Side-chain swaps in a minibinder for RecX

The target was the regulatory protein RecX from Chloroflexota, possibly just one domain of it.

Target sequence: MNNIKTMSNEADLAIKKANSFIAYRPRSISEVENKLLLSFNKNVVKNVICNLKEQGILNDLRFAKLWVTSRCLSNQKSTQYIKYELKQKGISDENIEVALSEVDNDENAYNAGAKKIKALTNLPKEISEKKLESFLRRKGFNLSTTKSTIKKLLEENE

Starting binder: MKKDKIEKNYLEQAKFQLEYIISLAKQPSSKYFSKEDFLASLLRLEKILKSFIKSQKKKKKKKKKKK

Backbone model:
């Protein structure tokens, strides 16, 4: 009796913990699983994850699409940078590819650089170019994309 | 620019957030979530909707300027 009641109570606590974790933002399956494993046994966690998947509360493709939208809108990160983040969240390569399929990496680089160049208006062209390059590289854009973006932006700002 | 795609993604975010809030409200017992976590989820939905409304206002201003 106590063991049965203890297992039931452990599952209830794990569900509550999972919902508390999800309430503040969408989570990947791996994020929730790892969070619950800190406090609950493997079999309880497996059952809670299975139930949350069946309810549609946990869905890695949906999570990946939402993550991509957030990273593109807020920080305008490169697709390679976002891919790295999704891998760290335990998202499959297939789901990563689908989630990134509509992202225009060149447009993200241009938008990020266009915001940055406004802060560089009073600097010599050579210094502005170096600062833009460093900025875009920190956002995860490769050298080719960075150079072409800078060329386009400098031509537009004469 | 992918503004239509950005607006579609806000709607998908809002849809998920609303469905999640409804799923919490349908739970047979309040022991499965706290009032604070429920409020946090509602506040997130509000933020998503405000962002969507702002994007719609910018879209309307651009159409006026083209005319």
């Amino acid at each position: 009796m106590n063991n049965i009641k203890t297992m039931s109570n452990e599952a209830d606590l794990a569900i509550k913990k999972a919902n508390s974790f999800i309430a503040y933002r969408p989570r990947s399956i791996s994020e929730v699983e790892n969070k619950l494993l800190l406090s609950f046994n493997k079999n309880v966690v497996k059952n809670v994850i299975c139930n949350l998947k069946e309810q549609g509360i946990l869905n890695d493709l949906r999570f990946a699409k939402l993550w991509v939208t957030s990273r593109c809108l807020s920080n305008q990160k490169s697709t390679q940078y976002i891919k790295y983040e999704l891998k760290q969240k335990g998202i499959s390569d297939e789901n990563i590819e689908v989630a990134l399929s509509e992202v225009d990496n060149d447009e993200n680089a241009y938008n990020a650089g266009a915001k940055k160049i406004k802060a560089l208006t009073n600097l010599p062209k050579e210094i502005s170019e170096k600062k833009l390059e460093s900025f875009l590289r920190r956002k995860g854009f490769n050298l080719s994309t960075t150079k072409s973006t800078i060329k386009k932006l400098l031509e537009e700002n004469e | 620019m992918k503004k239509d795609k950005i607006e579609k993604n806000y709607l998908e975010q809002a849809k998920f957030q609303l469905e999640y809030i409804i799923s919490l409200a349908k739970q047979p017992s309040s022991k499965y979530f706290s009032k604070e976590d429920f409020l946090a989820s509602l506040l997130r939905l509000e933020k998503i909707l405000k962002s969507f409304i702002k994007s719609q206002k910018k879209k309307k201003k651009k159409k006026k300027k083209k005319k």

Every structure and binding outcome here came from prediction, and none from measurement.

We began with Y32A, in the binder's loop. The tyrosine lay against the target's D12 and I15, hydrogen-bonded to D12, and reached N19 through its backbone. Predicted affinity for Y32A was compromised. The variant had no reliable bound position, probably because a methyl group could replace neither the ring's surface nor its hydroxyl. The starting design remained the parent sequence, our best so far.

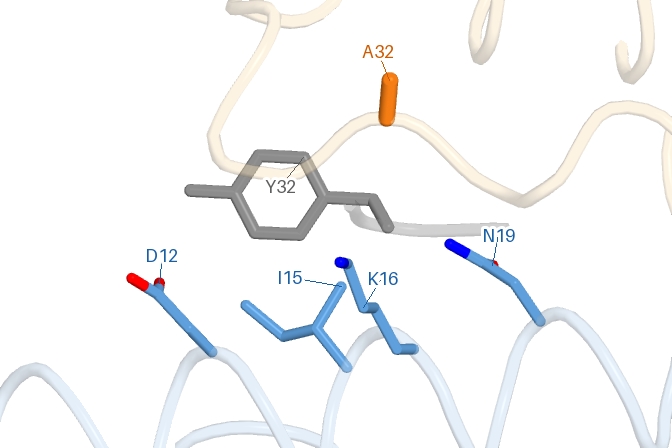
Y32A near the target's D12, I15 and N19, with the old side chain gray, the new one orange and target residues blue. Here and below, any dashes link polar atoms that lie close in one sampled model; the description keeps to bonds found in a majority of the models.

The second trial was S23G, in the binder's first helix, where serine only grazed the target's I57. Next to the parent sequence, this variant was predicted to bind worse. Its placement became uncertain. So small a contact hardly explained that, but glycine's flexibility may have loosened the helix.

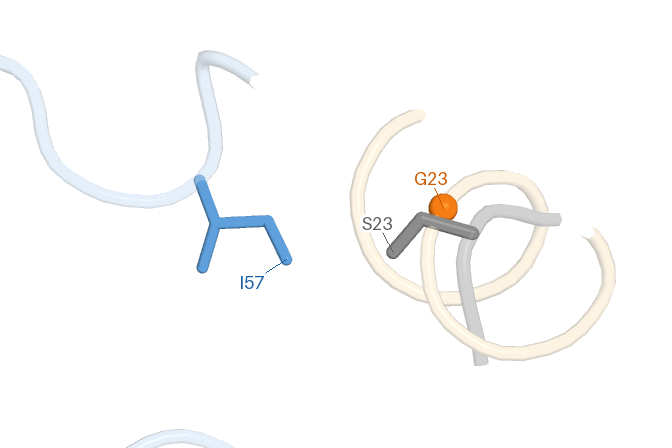
S23G beside the target's I57.

On the same helix came F16D, at a ring that rested on the target's P26 and R62. Once F16D was introduced, the modelled interaction weakened. No dependable complex emerged. Aspartate might in principle pair with arginine, but this site apparently needed a broad surface against the proline.

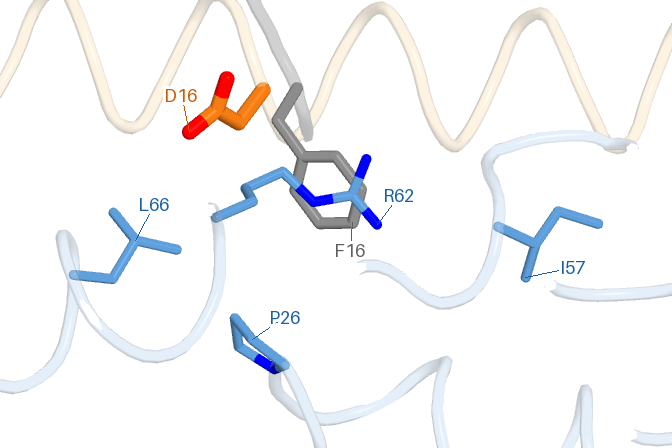
F16D among the target's P26, R62 and L66.

Consider L24Q, further along that helix, where leucine leaned on the target's N19. Relative to the parent sequence, predicted affinity was lowered. The binder had no settled position, suggesting that leucine's nonpolar bulk mattered even beside a polar partner.

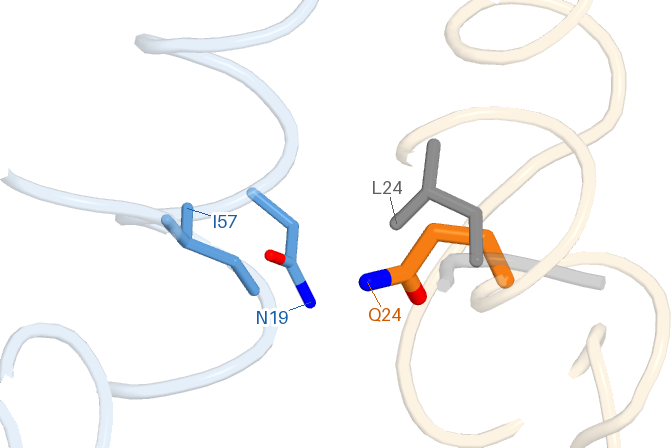
L24Q near the target's N19 and I57.

In the binder's second helix, A40S replaced an alanine that sat against the target's Y24. Computed affinity for this swap fell. The binding arrangement became doubtful, perhaps because a hydroxyl was costly to bury against the ring.

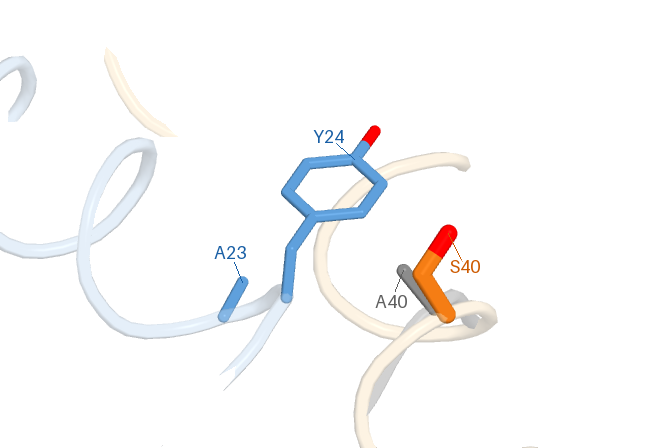
A40S, laid onto the earlier design's pose, beside the target's A23 and Y24.

Back in the loop, S34A changed a serine that just brushed the target's K16. The variant was predicted to bind about as well as the parent sequence. Alanine brushed K16 too, so the hydroxyl seemed unimportant, although elsewhere the binder's K5 left the target's E102. We still had the starting design as parent.

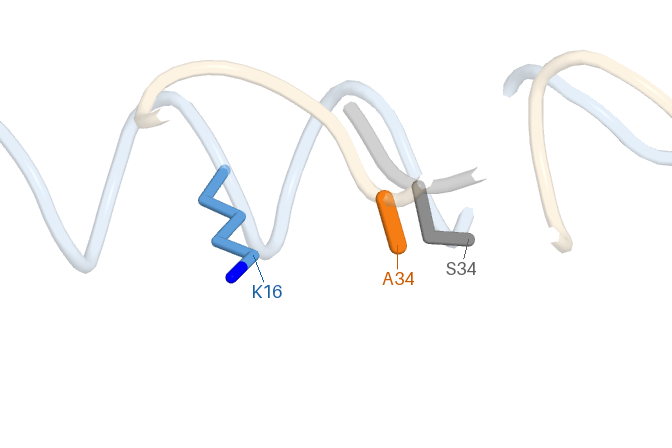
S34A beside the target's K16.

F16Y added a hydroxyl to the ring lying on the target's P26 and R62. With it in place, the predicted interaction strengthened greatly. Tyrosine kept both partners and added L66, and the binder shifted. Its K5 traded E102 for a salt bridge with the target's E107, its Y20 reached A23, and its Q27 hydrogen-bonded to Q55, while its Y10 and Q13 let go of L73 and L66. The new hydroxyl showed no hydrogen bond, so the benefit may have come from this reseating. F16Y became the parent sequence.

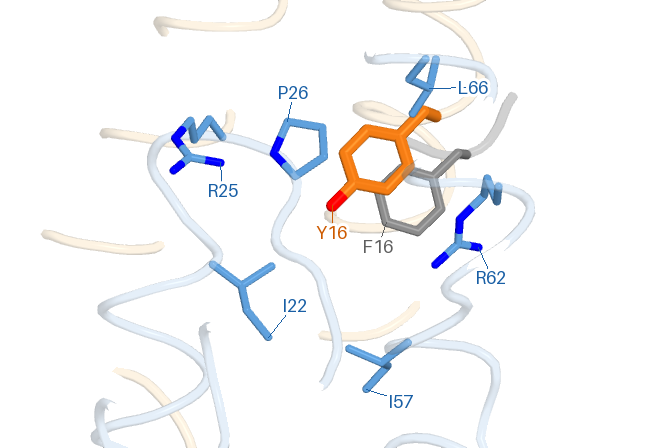
F16Y with the target's P26, R62 and L66.

Now consider S23G on this new parent, where the serine rested against the target's I57. Predicted affinity was sharply lowered. Glycine held no steady contact, and although the binder's R44 gained the target's P26, hydrogen bonds from its Y20 to N19 and its S41 to the A23 backbone disappeared. A more flexible helix and the missing side chain could both have contributed.

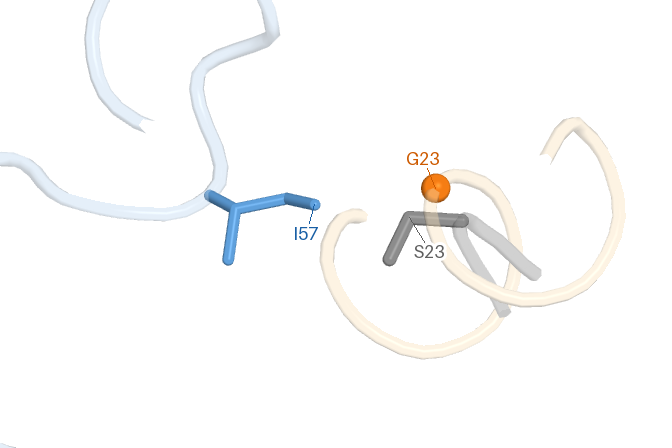
S23G next to the target's I57.

Q27E altered the loop glutamine that hydrogen-bonded to the target's Q55. Expected affinity for Q27E was badly compromised. The binder could no longer be placed with confidence. Glutamate has nearly the same shape, so its negative charge or its inability to donate a hydrogen bond was the likely cause.

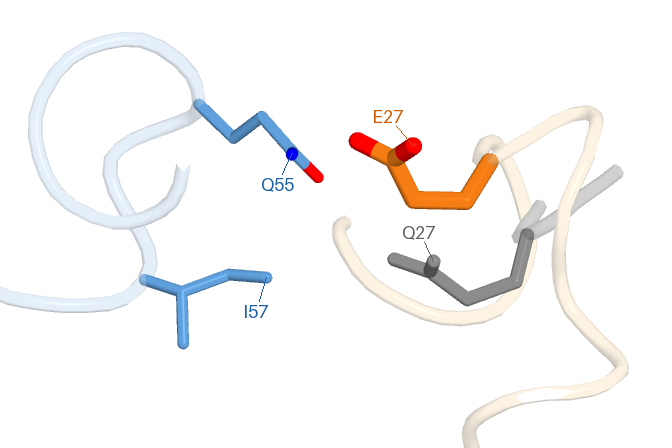
Q27E near the target's Q55 and I57.

R44M, in the second helix, replaced an arginine that lay along the target's R25 and hydrogen-bonded to the Y24 backbone. Next to the parent sequence, the variant bound worse in the prediction. Methionine only skimmed the target from A23 to P26, and the binder moved. Its M1, Y10 and Q13 picked up contacts, but its Y16 lost P26 and L66, and its K5 lost E107. Arginine's polar tip had probably helped hold the favorable orientation.

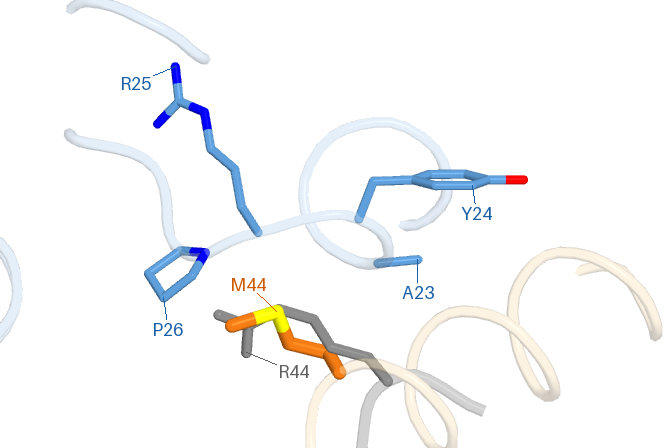
R44M beside the target's A23, Y24, R25 and P26.

K31G removed a loop lysine that lay against the target's D12 and formed a salt bridge with it. Once glycine was introduced, the computed interaction weakened greatly. No trustworthy binding position remained, plausibly because the loop lost a charged anchor and gained flexibility at once.

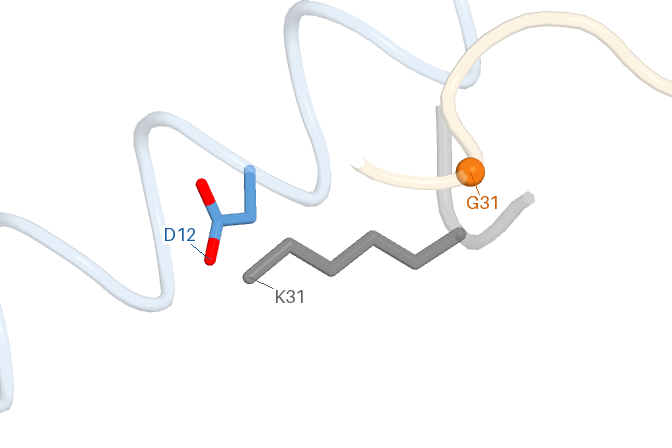
K31G facing the target's D12.

Consider Y20F, in the first helix. This tyrosine covered the target's I22, A23 and I57 and hydrogen-bonded to N19, including its backbone. Relative to the parent sequence, predicted affinity was raised. Phenylalanine lay against all four residues without those hydrogen bonds, and the bonds from the binder's Q27 to Q55 and S41 to A23 also went. The largely nonpolar patch seemed to prefer a plain ring, which is cheaper to strip of water. F16Y/Y20F became the parent sequence.

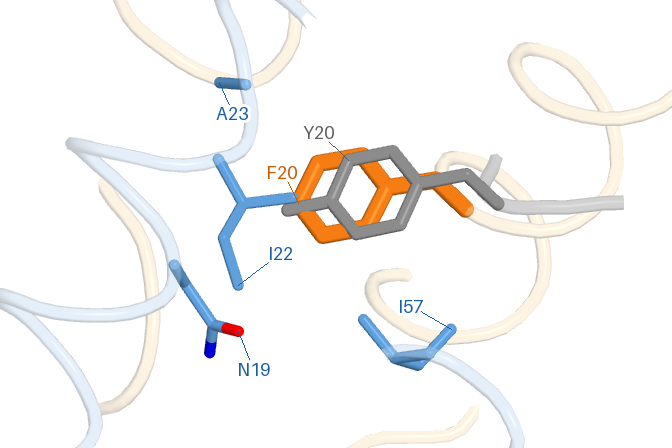
Y20F among the target's N19, I22, A23 and I57.

Y16D replaced the tyrosine spanning the target's P26, R62 and L66. Modelled affinity for this swap dropped steeply. As with F16D, there was no convincing complex, and the nearby arginine apparently could not make up for the missing ring.

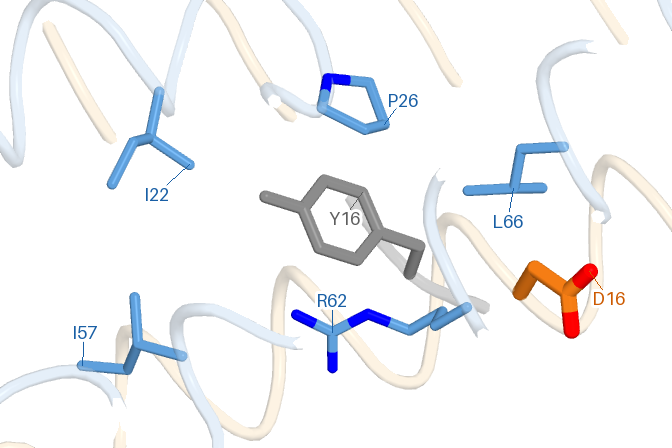
Y16D near the target's P26, R62 and L66.

Earlier in the first helix, N9F changed an asparagine that touched the target's T69 and L73. This variant was predicted to bind better than the parent sequence. Phenylalanine kept both contacts and extended to C72, probably covering this mostly nonpolar stretch of helix more fully. Elsewhere, the binder's K8 gained a salt bridge with E102, though its K15 came near the like-charged R62 and its Q17 lost a hydrogen bond to A23. N9F/F16Y/Y20F became the parent sequence.

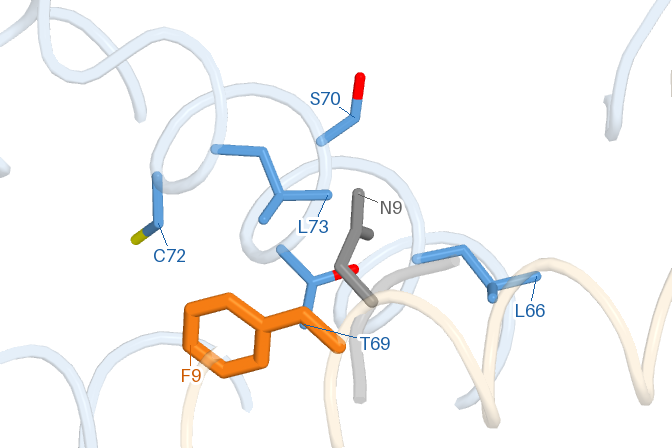
N9F against the target's T69, C72 and L73.

F20T exchanged the ring covering the target's N19, I22, A23 and I57 for a short, branched side chain. With threonine there, the predicted interaction weakened severely. It only just reached I22, and the binder's K8 lost its salt bridge. The binder's L24 moved onto A23 and I57 and its Q17 regained A23, but these evidently could not stand in for the ring.

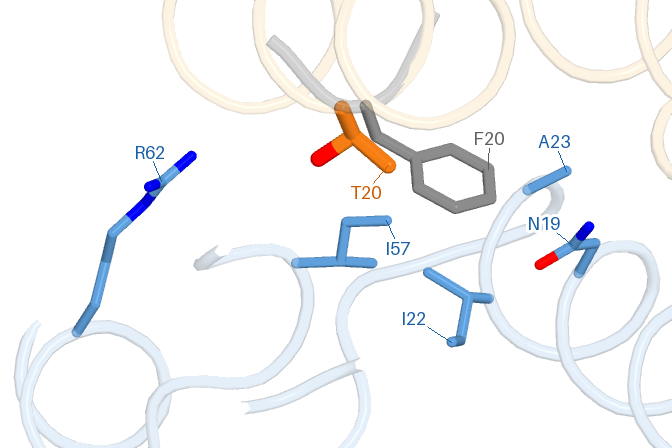
F20T with the target's N19, I22, A23 and I57.

Consider A40V, at the second-helix alanine resting on the target's Y24. Relative to the parent sequence, predicted affinity was neither appreciably raised nor lowered. Valine touched A23 as well, while the binder's E19 and K15 both parted from R62, removing an attraction along with a repulsion. The site seemed to tolerate a little more nonpolar bulk without rewarding it, and we kept alanine.

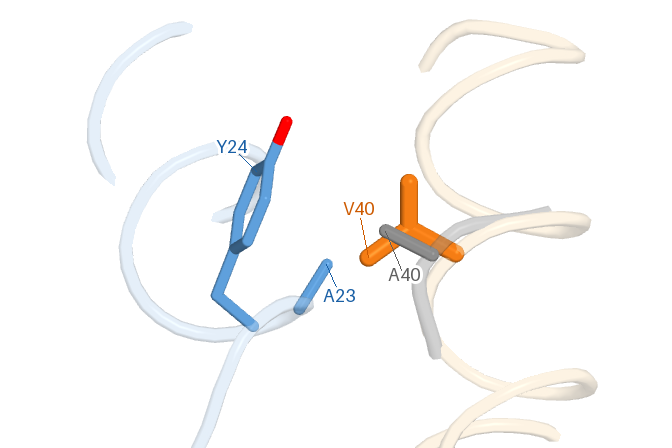
A40V beside the target's A23 and Y24.

The best design overall was N9F/F16Y/Y20F. It was predicted to bind far better than the starting design, with a confidently modelled interface.

Final binder: MKKDKIEKFYLEQAKYQLEFIISLAKQPSSKYFSKEDFLASLLRLEKILKSFIKSQKKKKKKKKKKK

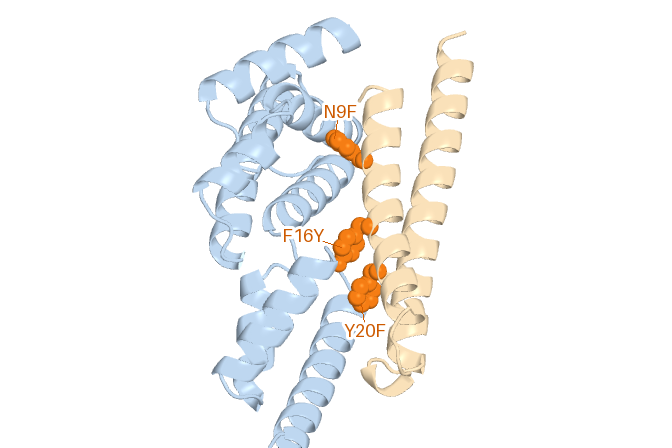
The whole final complex, with the target pale blue, the binder pale orange and the side chains that differ from the start as orange spheres.

So what did this target want? The predictions favored three rings along the binder's first helix: phenylalanine at 9 over the target's T69, C72 and L73, tyrosine at 16 over P26, R62 and L66, and phenylalanine at 20 over N19, I22, A23 and I57. They also favored keeping the binder's K31 and Y32 at the target's D12, leucine at 24 against N19, arginine at 44 beside R25, and alanine or valine at 40 against Y24. Position 34 accepted serine or alanine.

The predictions argued against aspartate at binder position 16, threonine at 20, glycine at 23 or 31, alanine at 32, glutamine at 24, serine at 40 and methionine at 44. Glutamate at 27 also fared badly, even though the glutamine's hydrogen bond later proved dispensable. Overall, they favored well-fitted rings on the target's nonpolar patches, with polar anchors retained at the edges.